# Sequence changes in a minibinder against a DUF4265 domain-containing protein

The target was a DUF4265 domain-containing protein from Actinomycetes; the sequence used may be one domain of a longer chain. "DUF" marks a domain of unknown function.

Target sequence: MTQDAVHPEPVWRERSDFIIGAPLPEPGRSEQLWARRLGEHRFEVCCVPFFLYDVALGDVVTTDAAYDLVEVRVRSGRSVLRAWFGESPLGRAERDAVAADLAAAGGLLEWSSPNLLAVDAADAAVADAVTARLTAREDRGHLVFEVGSRPGGSSG

Starting binder sequence: MREIRIPFKSKKSLPFEAAILLREQGIPYRTVKEVRELLARFLSSGDIYELVLTIDEDVELEVKTEDGKILRIKIKR

Computed backbone of the complex, before any changes:
Amino acid sequence: MTQDAVHPEPVWRERSDFIIGAPLPEPGRSEQLWARRLGEHRFEVCCVPFFLYDVALGDVVTTDAAYDLVEVRVRSGRSVLRAWFGESPLGRAERDAVAADLAAAGGLLEWSSPNLLAVDAADAAVADAVTARLTAREDRGHLVFEVGSRPGGSSG
Amino acid sequence: MREIRIPFKSKKSLPFEAAILLREQGIPYRTVKEVRELLARFLSSGDIYELVLTIDEDVELEVKTEDGKILRIKIKR
């Protein structure tokens, strides 16, 4: 049984009309992305990627014949940050409070699991605010985080 | 002794994946942060990487590039 990453609550559900695949490093595993179809093999990403790098909400991407993502054609200008809470001293209520704080800063959020939160930032100001909050939490040992995608620079 | 071996198509996922694996082994956040910084400095653009986490009494992380560069970090649990 292949363990694909899926998005049960995509932030742009009503905008989406298709699902595309994105291969992940683990053999046989992919991330299924909600998308809006723009052409035969062109799509707008409608969810906040959990594992895939350098793809953001609103990016226009192309796929191969199997509808697996090949290339980002037009960048939306949005960023993706991801927080992992596993082995954290924070319980469920505290993790929800962190998520609410990120949303109050302007983030759009998707939970992959109780341990993994993906955050979309529509512009640089929101990205800076989300990064500052995640940095403060990471410094306190509450989570580790990464940048999954950002415009104009390398993710890392 | 247990090994977790992950081939990576891109250097981008390796530091975060390593952080998750180390946290799952009980390695403190401060130590994980230091390891991530070492990994970031070690990794170069465009290389395919393999990560091997060896779990015994202590934890050893080995990252090997396609061109044969190796980083080894031994972490006391």
């Amino acid at each position: 049984m292949t363990q694909d990453a899926v998005h049960p609550e995509p932030v742009w559900r009503e905008r989406s009309d298709f699902i595309i695949g994105a291969p992940l490093p683990e053999p046989g595993r992919s991330e299924q992305l909600w998308a809006r179809r723009l052409g035969e093999h062109r799509f707008e990403v409608c969810c906040v990627p959990f594992f895939l790098y350098d793809v953001a909400l609103g990016d226009v991407v192309t796929t191969d014949a199997a509808y697996d993502l090949v290339e980002v054609r037009v960048r939306s200008g949005r960023s993706v940050l991801r927080a992992w809470f596993g082995e954290s001293p924070l319980g469920r209520a505290e993790r929800d409070a962190v998520a609410a704080d990120l949303a109050a800063a302007g983030g759009l959020l998707e939970w992959s699991s109780p341990n993994l939160l993906a955050v979309d930032a529509a512009d640089a100001a929101v990205a800076d605010a989300v990064t500052a909050r995640l940095t403060a939490r990471e410094d306190r040992g509450h989570l580790v985080f990464e940048v999954g995608s950002r415009p104009g620079g390398s993710s890392g | 002794m247990r090994e977790i071996r992950i081939p990576f198509k891109s250097k981008k996922s390796l530091p975060f994946e390593a952080a998750i694996l180390l946290r799952e082994q009980g390695i403190p956040y401060r130590t994980v942060k230091e390891v991530r910084e070492l990994l970031a400095r070690f990794l170069s653009s465009g290389d395919i990487y393999e990560l091997v986490l060896t779990i015994d009494e202590d934890v050893e992380l080995e990252v090997k590039t396609e061109d044969g560069k190796i980083l080894r970090i031994k972490i006391k649990r």

The site on the target combined exposed aromatic residues, notably W84 and Y53, with acidic ones, including E26, D54, E87 and E138. Around them lay a proline-rich stretch (P23 to P27) and the segment from G141 to E146. The starting binder, a minibinder of 77 residues, met this surface with a loop near its N-terminus and with its first two helices. Nobody measured binding here: every structure and every effect described below was computed by a structure prediction model.

Each variant was built on the best design so far and compared with it.

## 1. S to D at position 10

Position 10 of the binder lay in the N-terminal loop, where S10 had no steady contact with the target. The replacement introduced a negative charge. The variant was predicted to impair binding strongly, and the starting design stayed the best so far. The model gave no reliable placement for the variant, so D10 had no contacts to interpret. A likely reason is that a negative charge suited a site rich in acidic residues poorly.

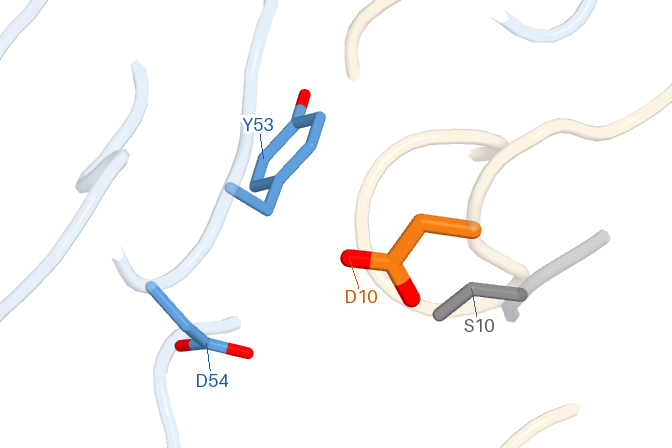
S to D at position 10, with the variant laid onto the earlier design's pose: old side chain gray, new one orange, and target residues Y53 and D54 blue. In every panel, a dashed line is a polar contact in that particular model; some don't hold up in repeat predictions, and the text doesn't count them.

## 2. K to H at position 12

In the same loop, binder K12 lay against target Y53 and formed a salt bridge with target D54. Histidine is shorter and usually carries little positive charge. Binding was predicted to be impaired, and K12 was retained. No trustworthy pose emerged for H12. Weaker charge pairing with D54 is the probable cause.

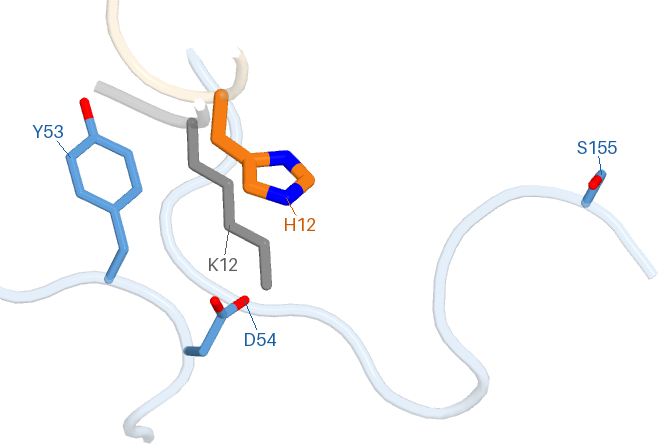
K to H at position 12, with target residues Y53, D54 and S155.

## 3. L to Y at position 71

Binder L71 sat in the fourth strand, without steady contact with the target. The replacement exchanged an aliphatic side chain for a larger aromatic one. Predicted binding was essentially unchanged, and the variant was not carried forward. Y71 did not reach the target either, which probably explains the neutral result.

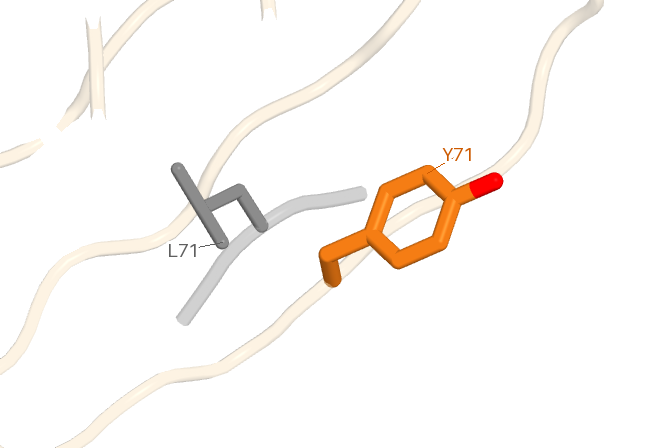
L to Y at position 71, with the old binder laid onto the new pose and no target residue close enough to be drawn.

## 4. R to E at position 23 and Y to W at position 29

Binder R23, in the first helix, packed against target W84, and its side chain hydrogen-bonded to the backbone of target E87. Binder Y29, in the second helix, packed against target G141, H142, L143 and V144. Together, the two replacements were predicted to impair binding by a large margin, so neither was kept. The model found no dependable pose. Reversing the charge at position 23, close to acidic E87, may have contributed, but the pair cannot be separated.

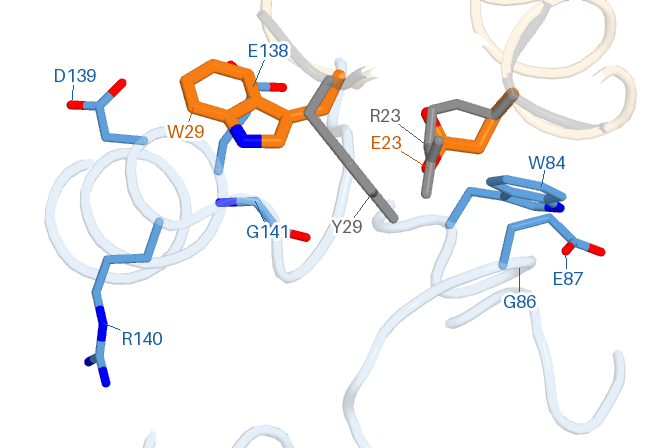
R to E at position 23 and Y to W at position 29, with the variant laid onto the earlier design's pose and target residues including W84, E87, E138 and G141.

## 5. S to D at position 10 and E to K at position 17

Binder S10 still had no steady contact, while E17, in the first helix, lay close to target E26, a pairing of like charges. This variant combined the earlier change at position 10 with a charge reversal at position 17. It was predicted to improve binding, and both replacements were carried forward. K17 formed a salt bridge with target E26, whereas D10 made only marginal contact with target P25. Elsewhere, binder R23 gained packing on target E87, and the Y29 side chain gained hydrogen bonds to the backbone of target F85 and G86. Turning a repulsion into an attraction is the likely benefit, especially as D10 alone had fared badly, though K17 was not tested alone.

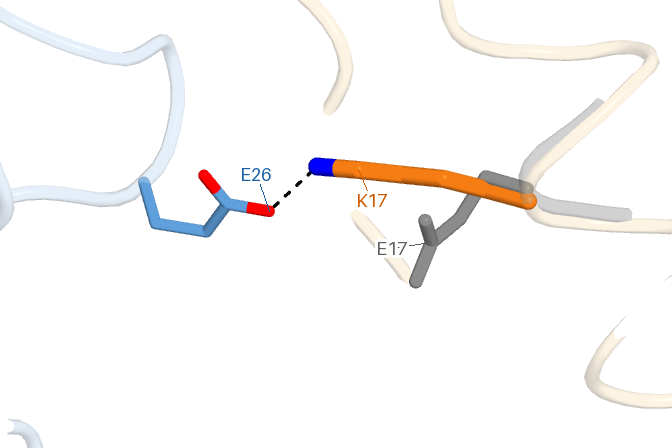
E to K at position 17, with target residue E26.

## 6. K to N at position 33

Binder K33, in the second helix, packed against target E138 and formed a salt bridge with target D139. Asparagine is shorter and uncharged. The model predicted a large loss of binding, and K33 stayed. N33 had no contacts that could be read, because the pose was unreliable. The missing positive charge beside two acidic residues is a plausible reason.

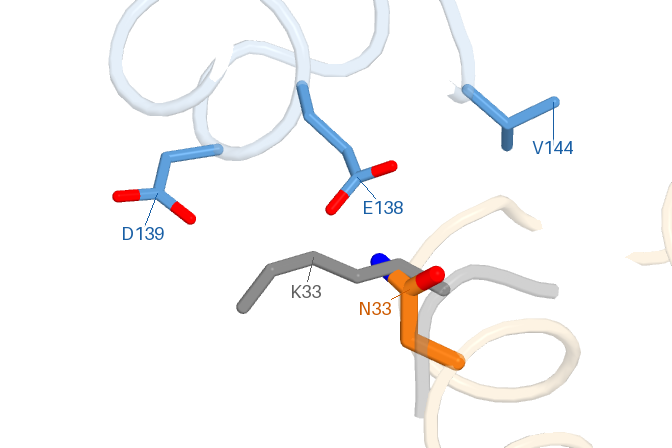
K to N at position 33, with target residues E138, D139 and V144.

## 7. P to R at position 15 and L to V at position 51

Binder P15, in the first helix, and L51, in the second strand, both lacked steady target contacts. One replacement added a long, charged side chain; the other slightly trimmed an aliphatic one. The pair was predicted to impair binding severely, and neither change was adopted. The complex was not placed with confidence, and the earlier contacts do not explain why.

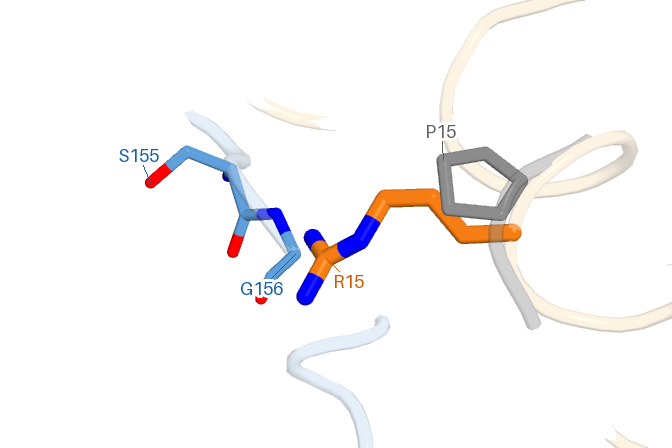
P to R at position 15, with the variant laid onto the earlier design's pose and target residues S155 and G156.

## 8. S to G at position 13

Binder S13, in the N-terminal loop, packed against target Y53. The replacement removed its side chain. Binding was predicted to improve, and G13 became part of the best design so far. G13 itself made only slight contact with target Y53 and G156. Nearby, however, binder I6 now packed on target E26, P7 packed on target P27, and the backbone of K9 hydrogen-bonded to the backbone of target P25. In exchange, K12 lost packing on target D54, R23 lost packing on target E87, and Y29 lost its hydrogen bond to the backbone of target F85. The smaller residue may have let the neighboring segment settle against the target.

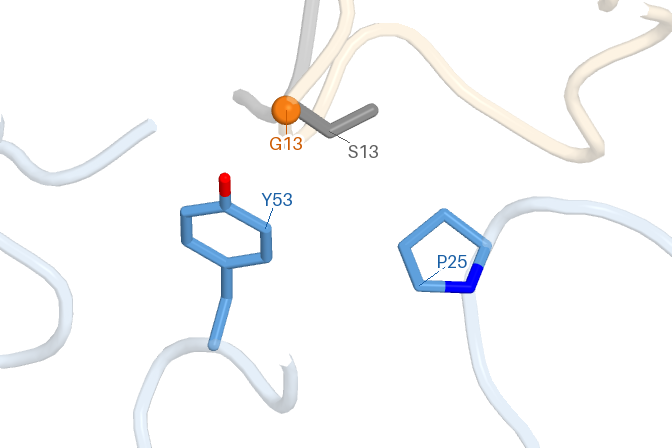
S to G at position 13, with target residues P25 and Y53.

## 9. K to Y at position 9 and K to Y at position 17

Binder K9 packed on target P25 and P27 in addition to its backbone hydrogen bond with P25. Binder K17 now had only marginal contact with target E26. Both lysines were replaced by tyrosine. The variant was predicted to impair binding greatly, and both lysines were kept. Y9 retained a trace of contact with target P25, and Y17 had none that was steady. Binder I6 and F8 also lost their packing on target E26, and K12 lost a hydrogen bond to the backbone of target S155; new packing by D10 on P25 and K12 on D54 did not compensate. Removing two positive charges near acidic E26 probably hurt, though the share of each is unknown.

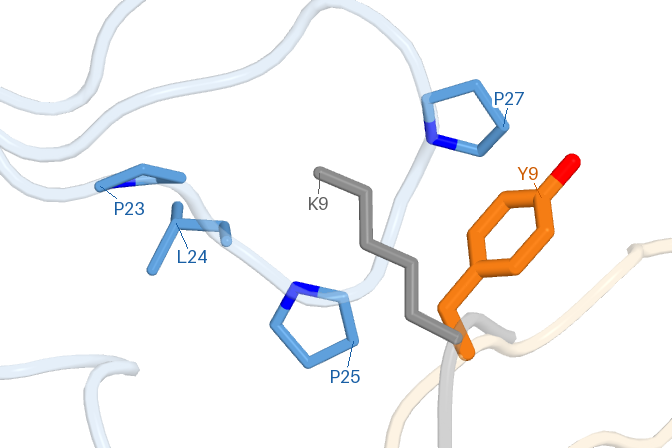
K to Y at position 9, with target residues P23, L24, P25 and P27.

## 10. R to Q at position 23

Binder R23 packed against target W84 and hydrogen-bonded through its side chain to the backbone of target E87. Glutamine is polar but shorter and neutral. Binding was predicted to suffer a large loss, so R23 remained. Q23 hydrogen-bonded to target W84 and to the backbone of target F85, while binder Y29 lost packing on target L143. New hydrogen bonds evidently did not make up for arginine's reach and charge in the model.

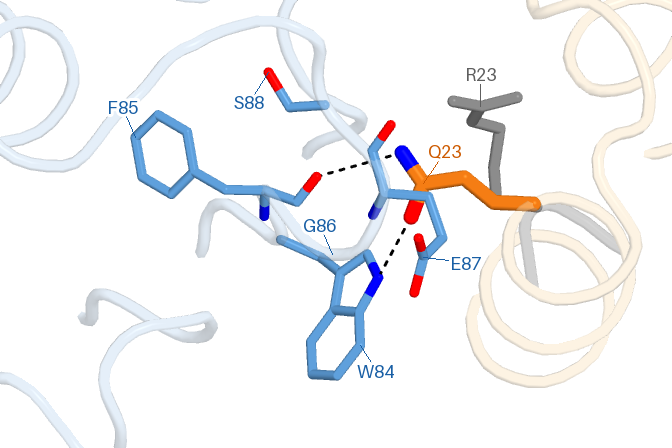
R to Q at position 23, with target residues W84, F85, G86, E87 and S88.

## 11. K to L at position 9 and D to Y at position 10

Binder K9 held target P25 and P27 as before, and neighboring D10 made marginal contact with P25. The replacements put a hydrophobic and an aromatic residue side by side in the loop. The pair was predicted to impair binding, and neither replacement was carried forward. Y10 packed on target P25 and Y53, but L9 had no steady contact. F8 gained packing on target P27 and K12 on target D54, while I6 lost E26, P7 lost P27 and K12 lost its hydrogen bond to the backbone of S155. The aromatic contacts at position 10 apparently did not repay the losses around it.

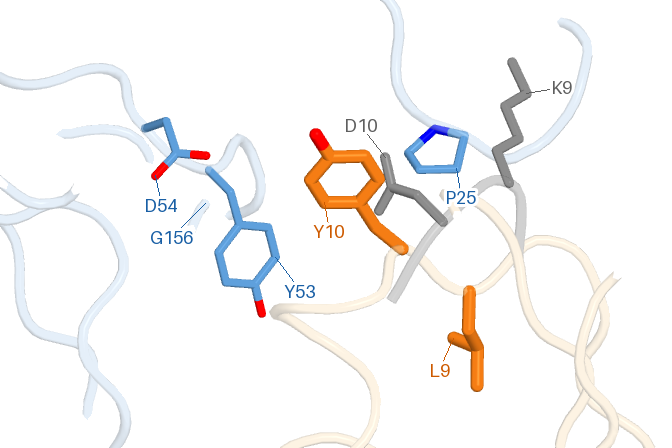
K to L at position 9 and D to Y at position 10, with the old binder laid onto the new pose and target residues P25, Y53, D54 and G156.

## 12. F to P at position 8 and G to S at position 46

Binder F8, in the first strand, packed against target P25 and E26; G46, in a distant loop of the sequence, had no steady contact. The predicted effect was a severe impairment, and both original residues stayed. Neither P8 nor S46 made steady contact. The first strand also lost I6 packing on target E26, P7 packing on target P27, and the K9 backbone hydrogen bond with P25. D10 now packed on P25 but lay near E26, a like charge, and K12 packed on D54. Loss of the large aromatic side chain at position 8 is a likely contributor, although S46 was not tested separately.

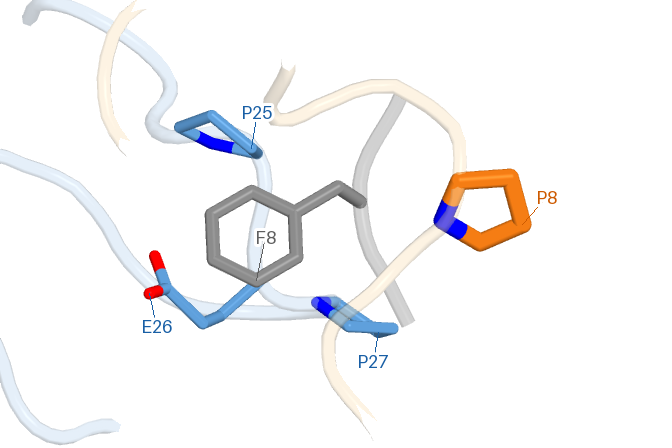
F to P at position 8, with target residues P25, E26 and P27.

## 13. K to R at position 17 and E to Y at position 24

Binder K17 made marginal contact with target E26, and E24, also in the first helix, packed on target W84. One replacement preserved positive charge; the other exchanged an acid for a bulky aromatic residue. A large impairment was predicted, and neither was accepted. The model could not place this variant reliably. Since arginine kept the charge, the change at position 24 is the easier suspect, but the test does not settle it.

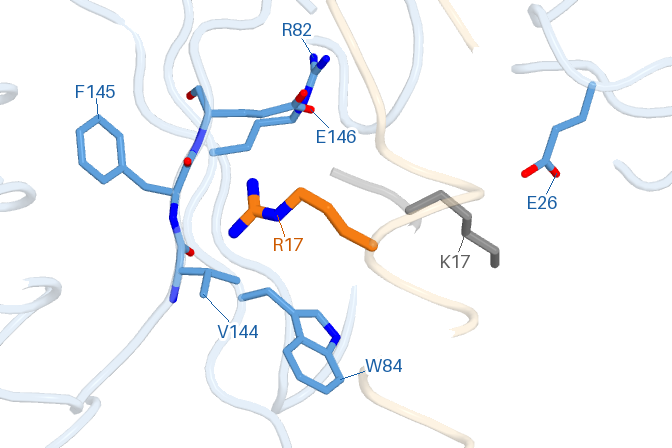
K to R at position 17, with the variant laid onto the earlier design's pose and target residues including E26, W84 and E146.

## 14. F to L at position 8 and E to Q at position 24

Binder F8 packed on target P25 and E26, and E24 on target W84. The replacements removed an aromatic ring and a negative charge. Together they were predicted to impair binding, so the best design so far was unchanged. L8 kept its contact with E26 but lost P25; Q24 still packed on W84. F16 gained packing on target L116 and R23 on target E87, while I6 lost E26 and K12 lost its hydrogen bond to the backbone of S155. Leucine's smaller, non-aromatic side chain may have covered this patch less well.

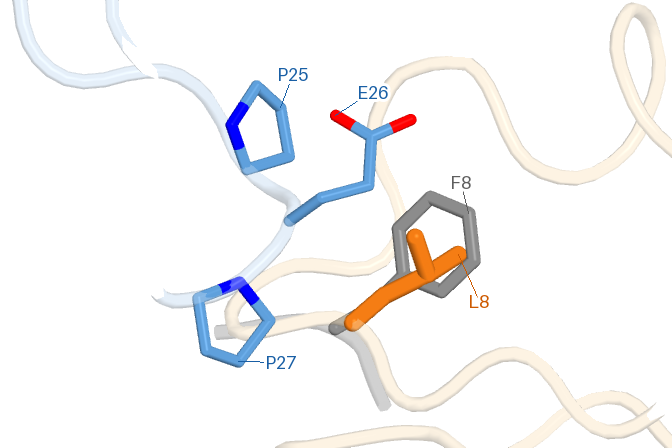
F to L at position 8, with target residues P25, E26 and P27.

## 15. P to K at position 7 and I to R at position 20

Binder P7, in the first strand, packed on target P27, and I20, in the first helix, packed on target W84. Both replacements introduced positive charge. The variant was predicted to improve binding, and both were carried forward. K7 and R20 kept the same packing partners. K12 lost hydrogen bonds to S155, including one to its backbone, and K33 lost its salt bridge with target D139. The contacts alone therefore do not explain the gain; added positive charge facing an acidic site is a possible reason.

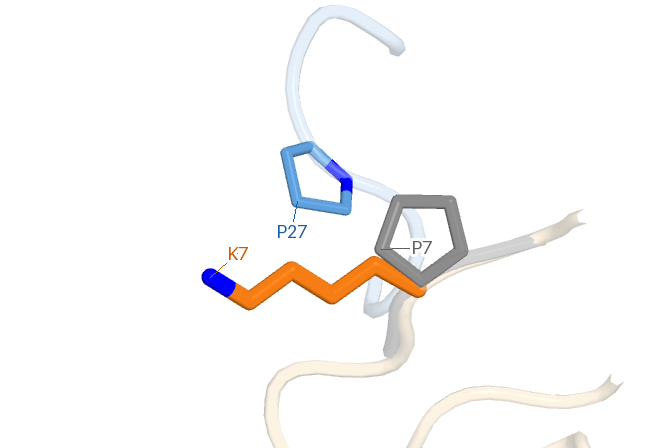
P to K at position 7, with target residue P27.

## 16. F to I at position 8 and E to Q at position 24

Binder F8 now packed on target E26, and E24 on target W84. Isoleucine kept position 8 hydrophobic without the ring, while glutamine removed the charge at position 24. The pair was predicted to impair binding heavily, and neither replacement was retained. The binder took a different pose, in which I8 only grazed target E87 and Q24 had no steady contact. Loss of aromatic bulk at position 8 may have played a part.

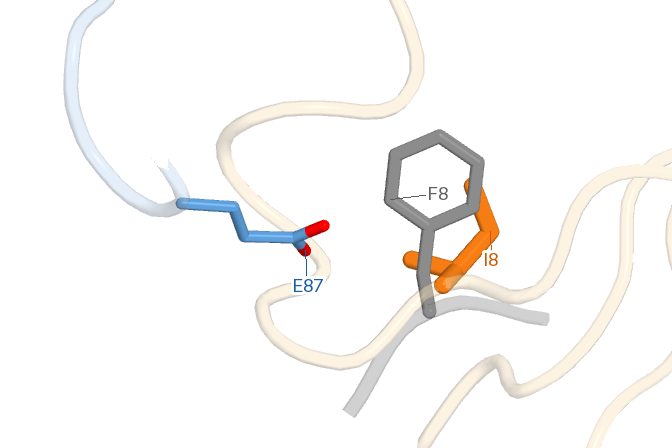
F to I at position 8, with the old binder laid onto the new pose and target residue E87.

## 17. G to S at position 13 and E to K at position 24

Binder G13 made slight contact with target Y53, and E24 packed on target W84. The variant restored serine at position 13 and reversed the charge at position 24. Impaired binding was predicted, and G13 and E24 stayed. In an altered pose, S13 packed on and hydrogen-bonded with target W84 and E87, while K24 formed a salt bridge with target D139. These contacts look favorable singly, so the list does not explain the loss; the shifted pose may have cost more than they returned.

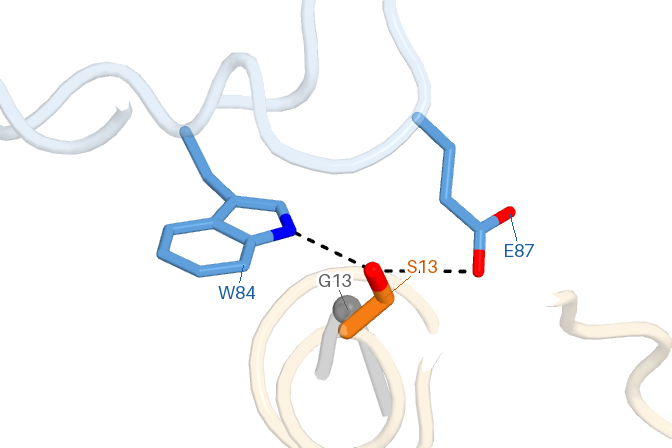
G to S at position 13, with the old binder laid onto the new pose and target residues W84 and E87.

## 18. F to L at position 8 and R to A at position 36

Binder F8 packed on target E26. Binder R36, in the second helix, formed a salt bridge with target E138 and hydrogen-bonded through its side chain to the backbone of target F145. The double replacement was predicted to impair binding by a wide margin, and both residues were kept. No credible pose resulted. Alanine's small, neutral side chain can supply neither of arginine's interactions, a likely factor alongside the change at position 8.

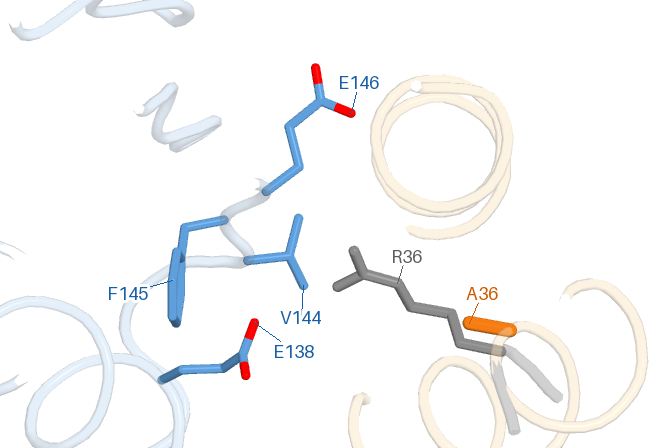
R to A at position 36, with the variant laid onto the earlier design's pose and target residues E138, V144, F145 and E146.

## 19. K to P at position 7 and P to R at position 15

Binder K7 packed on target P27, and P15 made marginal contact with target G156. This variant returned position 7 to proline and placed arginine at position 15. Predicted binding was about the same, and the replacements were not carried forward. P7 also packed on P27, while the R15 side chain hydrogen-bonded to the backbone of G156. Similar packing at position 7 fits the neutral result.

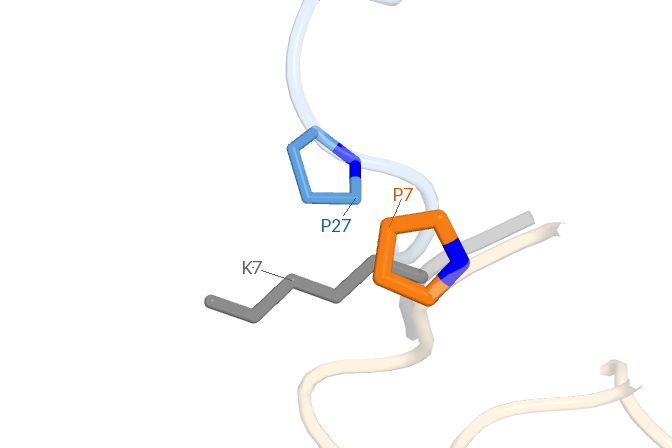
K to P at position 7, with target residue P27.

## The final design

The overall best was the design from variant 15. It differed from the start by S to D at position 10, E to K at position 17, S to G at position 13, P to K at position 7 and I to R at position 20. Its binding was predicted to be far better than that of the starting design, with a confidently modeled interface.

Final binder sequence: MREIRIKFKDKKGLPFKAARLLREQGIPYRTVKEVRELLARFLSSGDIYELVLTIDEDVELEVKTEDGKILRIKIKR

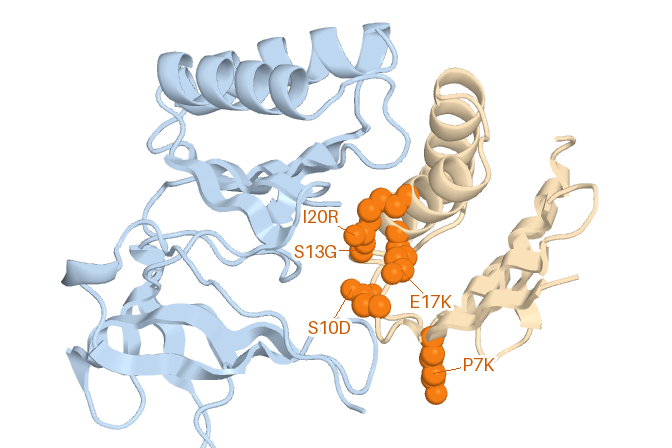
The whole final complex, with the target pale blue, the binder pale orange, and the side chains that differ from the start shown as orange spheres.

## What this target wants from a binder

The predictions favored a binder that brought positive charge to the target's acidic residues and kept a few well-placed hydrophobic contacts. In the first helix, F16 packed on W84 and the V144 to E146 segment, though it was never varied. R23 was the best-supported choice there: glutamine alone was predicted to be much worse, and glutamate also failed in a pair. Arginine at position 20 arrived with a gain, and since returning position 7 to proline later cost little, it may have supplied much of it. Glutamate at position 24 remained the favored residue, but every alternative was tested in a pair.

Lysine at position 17 suited target E26 better than glutamate in the predictions, with the caveat that it was introduced alongside D10. Lysine at position 12 was favored over histidine beside D54. In the second helix, R36 served E138 and the backbone of F145, and Y29 packed on G141 to V144; both were changed only in pairs. K33 mattered in an early test, although its salt bridge with D139 was absent from the final model.

Near the N-terminus, the predictions favored phenylalanine at position 8, lysine at position 9 and glycine at position 13. Leucine, isoleucine and proline all accompanied losses at position 8, as did tyrosine and leucine at position 9, always with a second change. Aspartate at position 10 was harmful alone in the starting design yet acceptable beside K17, so its value depended on context. Positions 7 and 71 looked tolerant; position 15 accepted arginine late but not in its earlier pairing.

The main things to avoid, on these predictions, are negative charge facing E26 or E87, loss of the arginine at position 23, and trading a settled pose for isolated new contacts.